The target is the Peptidase M23 domain-containing protein from *Ancylostoma ceylanicum*, perhaps one domain of it: MLLLTNALFALVTTAHGLGCMVKVCSGNEKNDLRRCPDVDGSCGNYHSERSNGEIVDGVDIRCPANAPVYAPIEGEMYFWRPFGGANDKACADHGARIEGSGQWQGYAVHISSVKLDFYGGKVTAGEEIGKAVDRNCFEEGAQKDVEPHIEMKLYKEGKLIDPTYHLQNCMCTGQICESNSKNKLLGEPFKSDK

The binder is a nanobody, numbered sequentially like the target, and it starts as: QVQLQESGGGSVQAGGSLRLSCVASGSLSSIGIVDWYRQAPGKQRELVAGINSDGNTIYGDFVKGRFTISRDNAKNTVYLQMDSLKPEDTAVYYCAAIPESEWESGRLYWGHGTQVTVSS

Co-folded model of the target and the binder:
Amino acid sequence: MLLLTNALFALVTTAHGLGCMVKVCSGNEKNDLRRCPDVDGSCGNYHSERSNGEIVDGVDIRCPANAPVYAPIEGEMYFWRPFGGANDKACADHGARIEGSGQWQGYAVHISSVKLDFYGGKVTAGEEIGKAVDRNCFEEGAQKDVEPHIEMKLYKEGKLIDPTYHLQNCMCTGQICESNSKNKLLGEPFKSDK
Amino acid sequence: QVQLQESGGGSVQAGGSLRLSCVASGSLSSIGIVDWYRQAPGKQRELVAGINSDGNTIYGDFVKGRFTISRDNAKNTVYLQMDSLKPEDTAVYYCAAIPESEWESGRLYWGHGTQVTVSS
């Protein structure tokens, strides 16, 4: 009898695998990125080039405005303003920083374009932290019609790294293995020092 | 290491005023973004007000024009003027900062908090 209760709890605690992020946006079970190419010709993968020539420092995860957003990792969450308080971007200047704990010790995640339900405290992976805002609310032209998304950056020991493996290709519990040879999504990509 | 020191808390009767200060010191000499939070026992942390290096401000919805955040860059200090205080404003008030030099690394620095008590 005791084993049945503990087995259910254990299944929940092992569902995420080592080094794997959970679903970040409601309705996006695989953490798919926004469409590529998008209507403005751009993509949202790590180190992709924006239509204005700027290089992406994170990834753009498909997420409609008002969709629930979940903590991708366990840790301590803080309110973060991704646009530094710029008045012309105020409509989307909401986000979170999560300083990881447990298996995520030494990692930090920045999530942009999320209106938080609370402004700090401990979070568990998969806990709802707020709702996505319209990231494109201040954009003009074709960029206004880019697929709705939130943005994520991942840091390890203060250094920006590619989050794609942790978001999408973390299929092999206990090892970094690819069911395919497409490690190009996992941080083998453009030069990170651009 | 950046250290933040809050001051100006205390007890006041309802309708009164207090002015909180947040001073950054230590190895970093300039404040980037500074936000004020408050937390009462058993309650979630609330955003009170925030200000960036350009002086752009945000306020929590409950503030309703009663509080004003400002900064003095020469003194590396951010102020929170609190007017028309109500008993429900009773809480510990914390400042938190991201120094300009550490924006990309993303680490927040927190003060230890200052108690504000508003008696009816």

Nothing here was tested in the lab: the structures and every effect on binding are a model's predictions.

Take the starting nanobody as the reference and swap I to A at position 33, in CDR1. I33 packs against R81 and G84 of the target. Consider this swap. Relative to the reference, the predicted affinity of the binder for the target is greatly lowered, so the reference stays. The model no longer places A33 with confidence, so its contacts can't be read. A likely reason is size: alanine offers much less greasy surface than isoleucine.

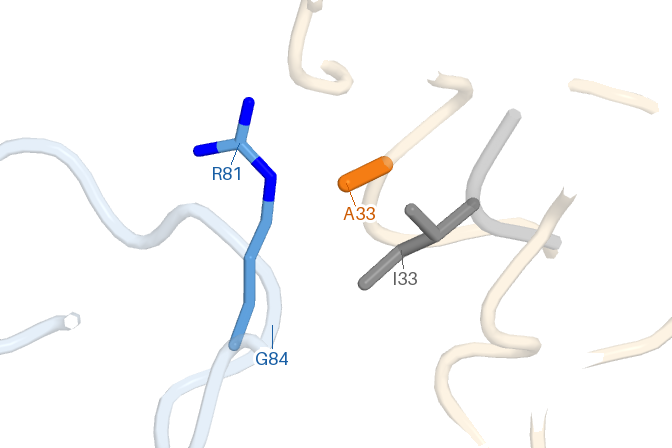
Close-up of I to A at position 33, with the old side chain in gray, the new one in orange and target residues R81 and G84 in blue. These views use one predicted model apiece and draw its polar contacts as dashes; a bond that most other predictions lack is treated as absent in the text.

The next candidate swaps W to L at position 103, in CDR3, where W103 packs on the target's W80, R81 and G84. From what the model says, W to L at position 103 likely enhances binding, and the candidate becomes the new reference. L103 keeps only a backbone hydrogen bond to W80, but its neighbors gain: E104 forms a salt bridge with K153 while giving up a backbone bond to Y155, R45 bonds backbone to backbone with Y119, and L47 packs on F79. Perhaps the smaller side chain makes room for these contacts.

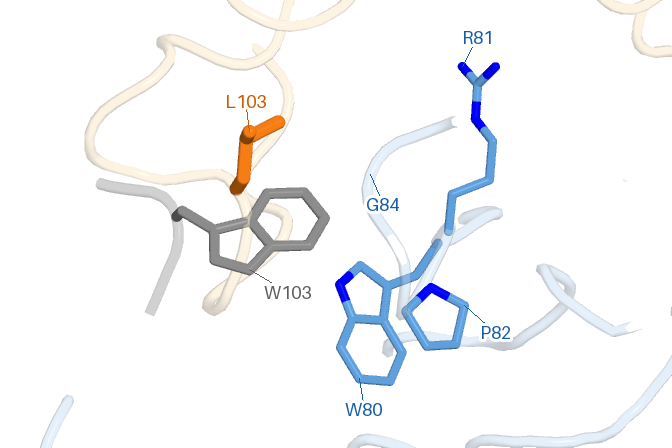
Close-up of W to L at position 103, with target residues W80, R81, P82 and G84.

Now three swaps arrive together: S to F at position 29 in CDR1, and S to T at position 105 and L to Q at position 108 in CDR3. S29 has no steady contact, S105 uses its backbone to bond with R97 and H110, and L108 packs on Y78. Bearing these substitutions, the binder is predicted to bind the target more strongly, and it becomes the reference. Q108 still packs on Y78, and its side chain now also bonds to the backbone of F79, which a polar group can do and leucine cannot. T105 keeps the backbone bond to H110, while G106 picks up one to R97. F29 still touches nothing steadily. The three swaps can't be credited separately.

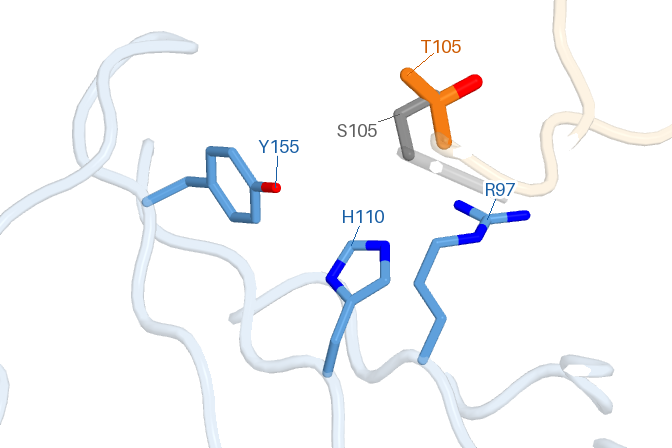
Close-up of S to T at position 105, with target residues R97, H110 and Y155.

Another candidate combines I to D at position 33, N to S at position 56 in CDR2, and L back to W at position 103. In the reference, I33 packs on R81 and G84, N56 bonds to the backbone of G85 and packs on N87, and L103 makes only light contact with W80. Consider the three together. Relative to the reference, the modeled affinity is greatly lowered, and the reference is kept. None of the new residues is placed confidently, so the blame can't be divided. One plausible factor is the charge that aspartate puts where a greasy side chain was packing.

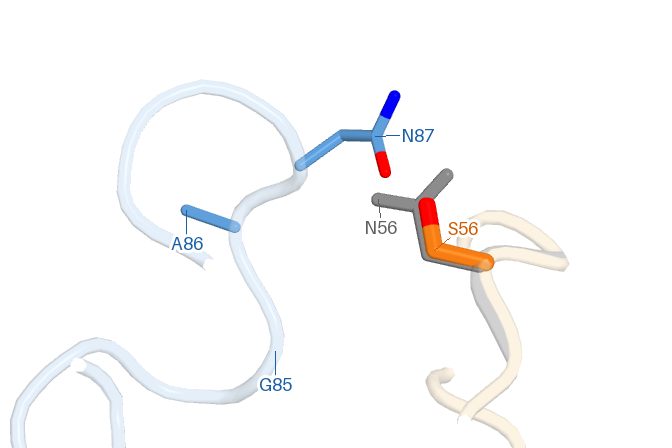
Close-up of N to S at position 56, laid onto the earlier design's pose, with target residues G85, A86 and N87.

Stay in CDR2 and swap G to R at position 50 and N to D at position 56. G50 only brushes R81; N56 has the contacts just described. From what the model says, this pair likely diminishes binding by a wide margin, and the reference doesn't change. Neither new residue has a reliable position. The arginine may be part of the problem, since it brings bulk and a positive charge close to the target's own R81.

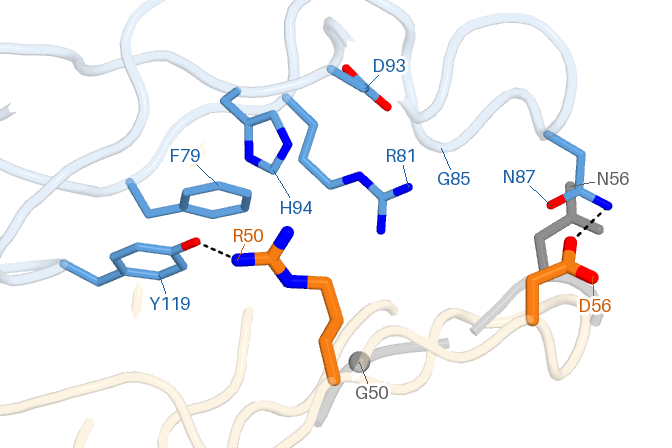
Close-up of G to R at position 50 and N to D at position 56, with target residues F79, R81, G85, N87, D93, H94 and Y119.

The next set is N to Y at position 56, E to V at position 104 and R to W at position 107. N56 holds G85 and N87, E104 bonds to W80 through its backbone, and R107 lies lightly against R97. Bearing these substitutions, the binder is predicted to bind the target with about unchanged strength, so the reference remains. Y56 packs on N87 and A90, W107 packs on R97, and V104 keeps the backbone bond, which doesn't depend on its side chain. Against that, I33 loses G84 and N52 loses its contacts with G84 and G85. Gains and losses may roughly cancel.

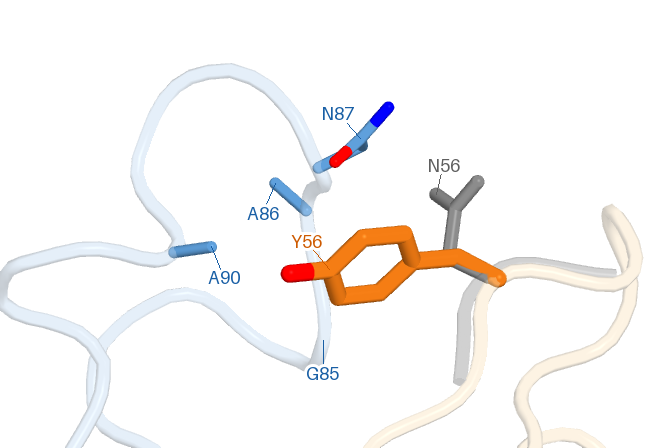
Close-up of N to Y at position 56, with target residues G85, A86, N87 and A90.

Now swap G to A at position 32 in CDR1 and N to Y at position 52 in CDR2. G32 has no steady contact, while the side chain of N52 bonds to the backbone of G84 and G85 and packs on G85. Consider this pair. Relative to the reference, the predicted affinity is raised, and the candidate becomes the new reference. Y52 hydrogen-bonds to R81 and packs on R81 and G85, though I33 gives up G84 and N56 gives up G85. A likely reason is that tyrosine offers the positively charged R81 both an aromatic face and a polar group. A32 still touches nothing steadily, and its share is unknown.

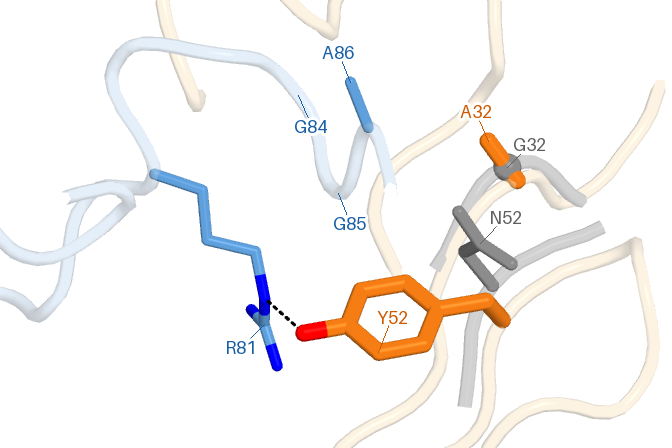
Close-up of N to Y at position 52 and G to A at position 32, with target residues R81, G84, G85 and A86.

A single swap follows in CDR3: G to A at position 106, where G106 bonds to R97 through its backbone. From what the model says, G to A at position 106 likely diminishes binding severely, and the reference holds. A106 packs on W80 instead, and the bond to R97 is gone. Even one added methyl group seems to be too much here.

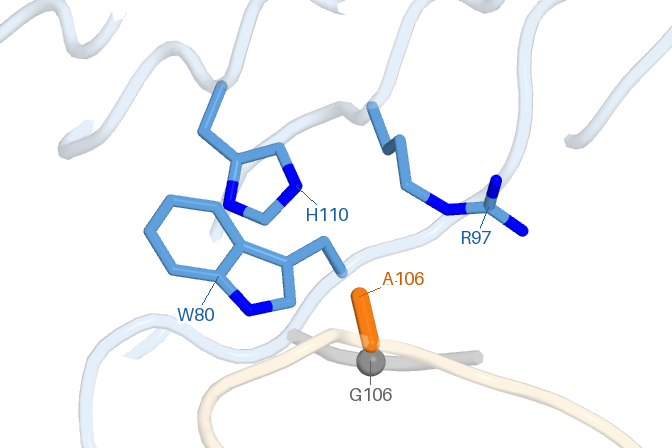
Close-up of G to A at position 106, with target residues W80, R97 and H110.

Next come I to P at position 33, G to D at position 106 and R to M at position 107. I33 packs on R81, G106 has its backbone bond to R97, and R107 only grazes R97. Bearing these substitutions, the binder is predicted to bind the target far less strongly; the reference is retained. No new contact can be read with confidence. Bulk at position 106 may contribute, as alanine alone is already costly there.

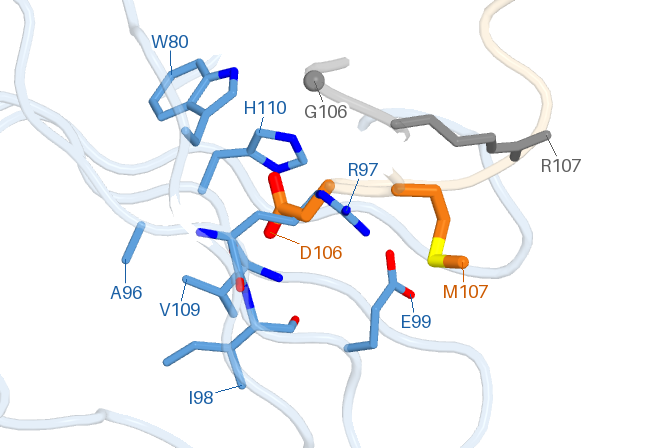
Close-up of G to D at position 106 and R to M at position 107, laid onto the earlier design's pose, with target residues W80, A96, R97, I98, E99, V109 and H110.

Another CDR3 candidate swaps I to Q at position 98, L to V at position 103 and E to W at position 104. I98 lightly touches R81, L103 packs on G84, and E104 pairs a backbone bond to W80 with a salt bridge to K153. Consider the trio. Relative to the reference, the computed affinity is greatly lowered, and the reference stands. V103 still packs on G84, but W104 only skims W80, and T105 loses its bond to H110. Tryptophan has no charge to offer K153, which probably matters.

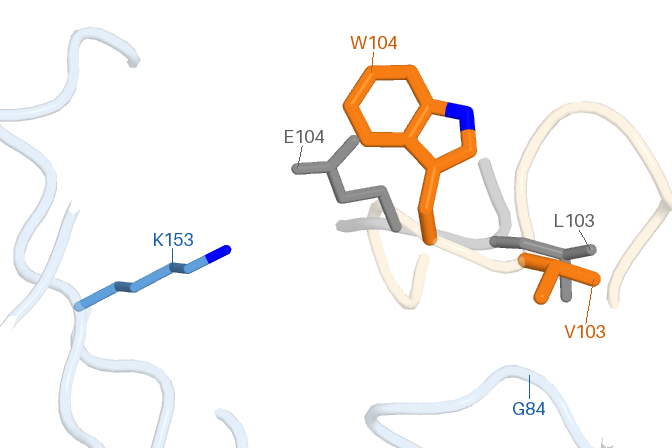
Close-up of E to W at position 104 and L to V at position 103, with target residues G84 and K153.

Now try D to Q at position 35 in CDR1, with G to E at position 106 and R to K at position 107. D35 forms a salt bridge with R81, G106 bonds to R97, and R107 barely meets R97. From what the model says, this set likely diminishes binding heavily, so the reference carries on. The new residues have no dependable placement. Glutamine is neutral and can't replace the salt bridge, a probable part of the cost.

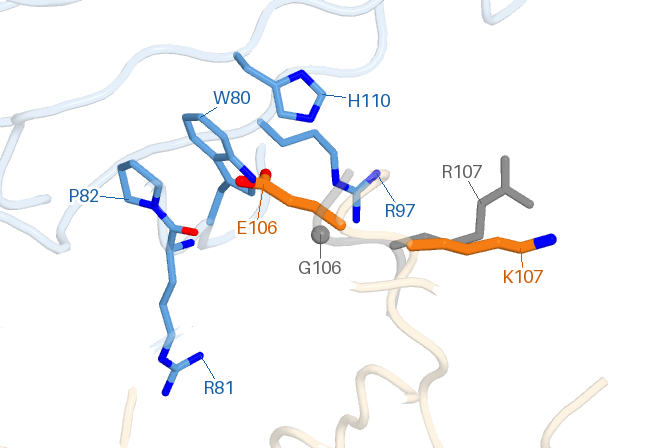
Close-up of G to E at position 106 and R to K at position 107, laid onto the earlier design's pose, with target residues W80, R81, P82, R97 and H110.

Back in CDR2, swap Y to F at position 52 and D to G at position 54. Y52 bonds to R81 and packs on R81 and G85; D54 hydrogen-bonds to N87. Bearing these substitutions, the binder is predicted to bind the target much less strongly, and the reference is unchanged. F52 still packs on R81, G84 and G85, but it has no hydroxyl and the bond to R81 disappears. G54 has no side chain to reach N87, and E104 loses its bond to W80. Lost polar contacts are the likely cause.

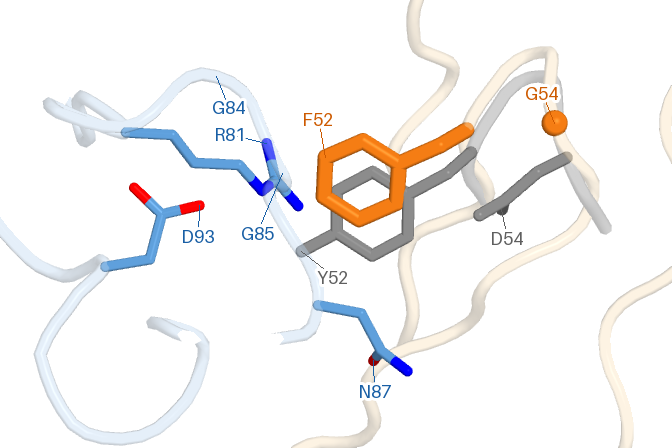
Close-up of Y to F at position 52 and D to G at position 54, with target residues R81, G84, G85, N87 and D93.

Consider L to F at position 103, where L103 packs on G84. Relative to the reference, the expected affinity of the binder for the target is lowered, and the reference stays put. F103 packs on G84 just as leucine does, so the contacts don't explain the drop.

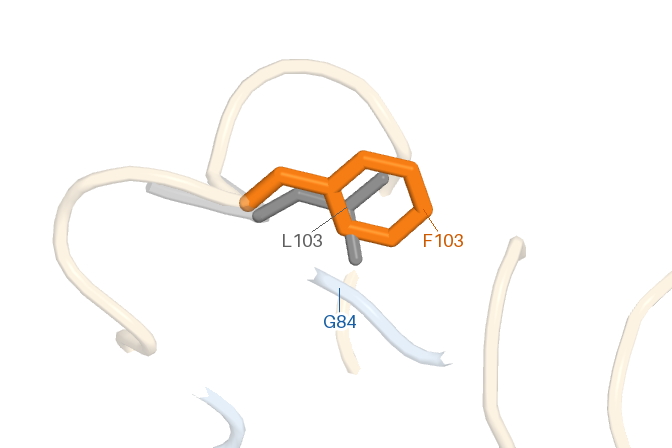
Close-up of L to F at position 103, with target residue G84.

The next candidate joins N to Y at position 56, E to D at position 104 and T to I at position 105. N56 bonds to N87, E104 holds W80 and K153, and T105 bonds to H110 through its backbone. From what the model says, the combination likely diminishes binding greatly, and the reference persists. The new contacts are too uncertain to read. Aspartate keeps the charge but is shorter than glutamate, so it may serve K153 less well.

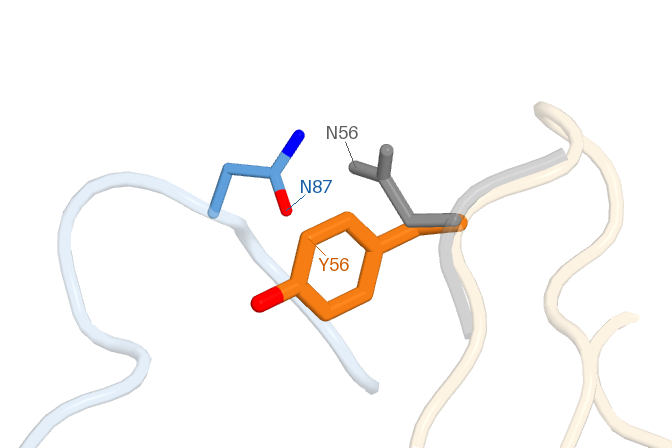
Close-up of N to Y at position 56, laid onto the earlier design's pose, with target residue N87.

Now swap N to I at position 56 and G to I at position 106. N56 bonds to N87 and G106 to R97. Bearing these substitutions, the binder is predicted to bind the target far more weakly, and the reference is kept. Neither isoleucine is placed with confidence. It can't hydrogen-bond through its side chain at 56, and it is bulky at 106; either could hurt.

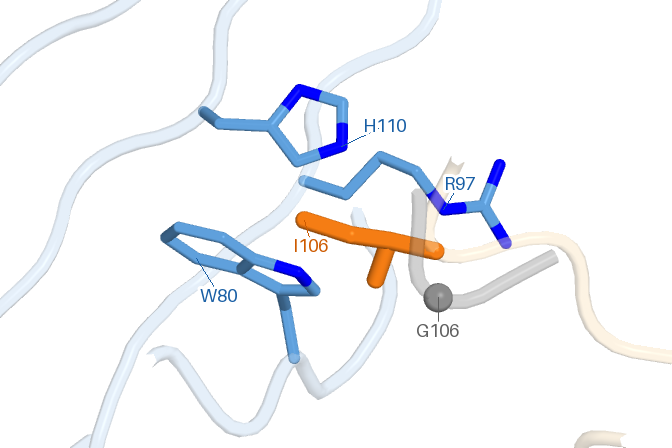
Close-up of G to I at position 106, laid onto the earlier design's pose, with target residues W80, R97 and H110.

Consider I to F at position 33 together with Q to F at position 108. I33 packs on R81, and Q108 now hydrogen-bonds to R97. Relative to the reference, the predicted affinity is greatly lowered, and the reference remains. The model settles on no clear contacts for either phenylalanine. At 108, the loss of a polar side chain is a reasonable suspect.

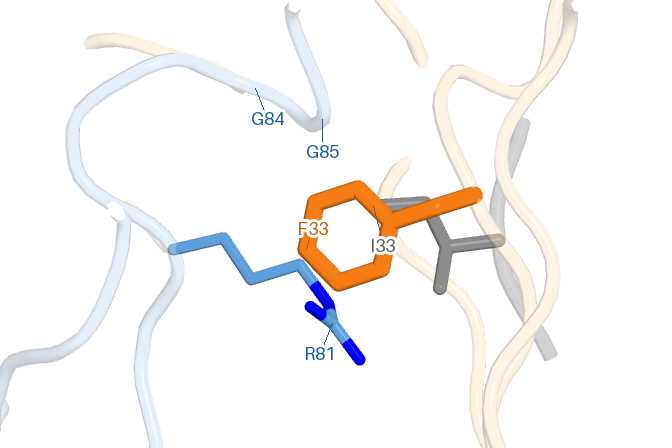
Close-up of I to F at position 33, with target residues R81, G84 and G85.

Another candidate pairs D to S at position 35 with E to K at position 104. D35 has its salt bridge with R81, and E104 has its own with K153. From what the model says, this pair likely diminishes binding by a large amount, and the reference is not replaced. The new contacts can't be trusted, but the charges suggest a reason: serine is neutral, and lysine would face K153 with a like charge.

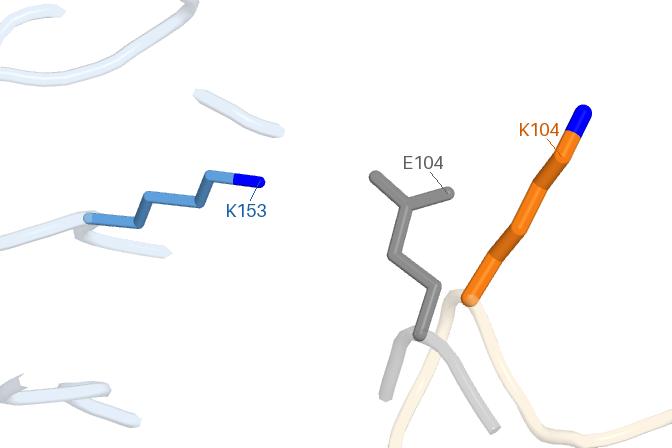
Close-up of E to K at position 104, laid onto the earlier design's pose, with target residue K153.

The overall best is therefore the reference set by A32 and Y52, which also carries F29, L103, T105 and Q108. It is predicted to bind far better than the starting nanobody: QVQLQESGGGSVQAGGSLRLSCVASGSLFSIAIVDWYRQAPGKQRELVAGIYSDGNTIYGDFVKGRFTISRDNAKNTVYLQMDSLKPEDTAVYYCAAIPESELETGRQYWGHGTQVTVSS

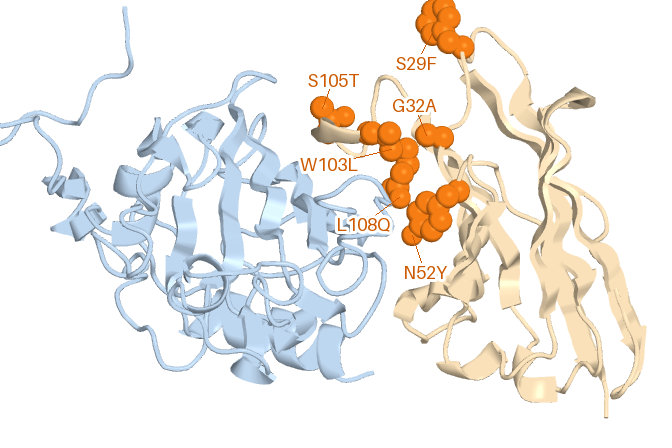
The whole final complex, with the target in pale blue, the binder in pale orange and the side chains that differ from the start as orange spheres.

What does this target want from a binder? The predictions favor answering its positive charges, R81 and K153, with negative ones: D35 and E104. Every candidate that changes D35 falls sharply, though always with other swaps. Position 104 is less clear, since valine came through in one mixed set before tryptophan, aspartate and lysine each appeared in a poor one.

Position 33 favors isoleucine against R81. Alanine alone is costly, and aspartate, proline and phenylalanine all sit in poor combinations. Position 52 favors tyrosine, aromatic and polar at once, although its gain came alongside A32 and its loss alongside G54. Position 103 favors leucine: tryptophan and phenylalanine are each worse in a direct comparison, and valine appears only in a poor set.

Keep glycine at 106, where alanine alone does great harm and no larger residue fares well in company. A polar residue such as glutamine seems to suit 108. Asparagine at 56 is a sensible default, as no replacement has improved on it, but none was tried alone. Above all, the predictions favor avoiding bulk at 106, positive charge near R81 or K153, and greasy side chains where a polar one is already bonding.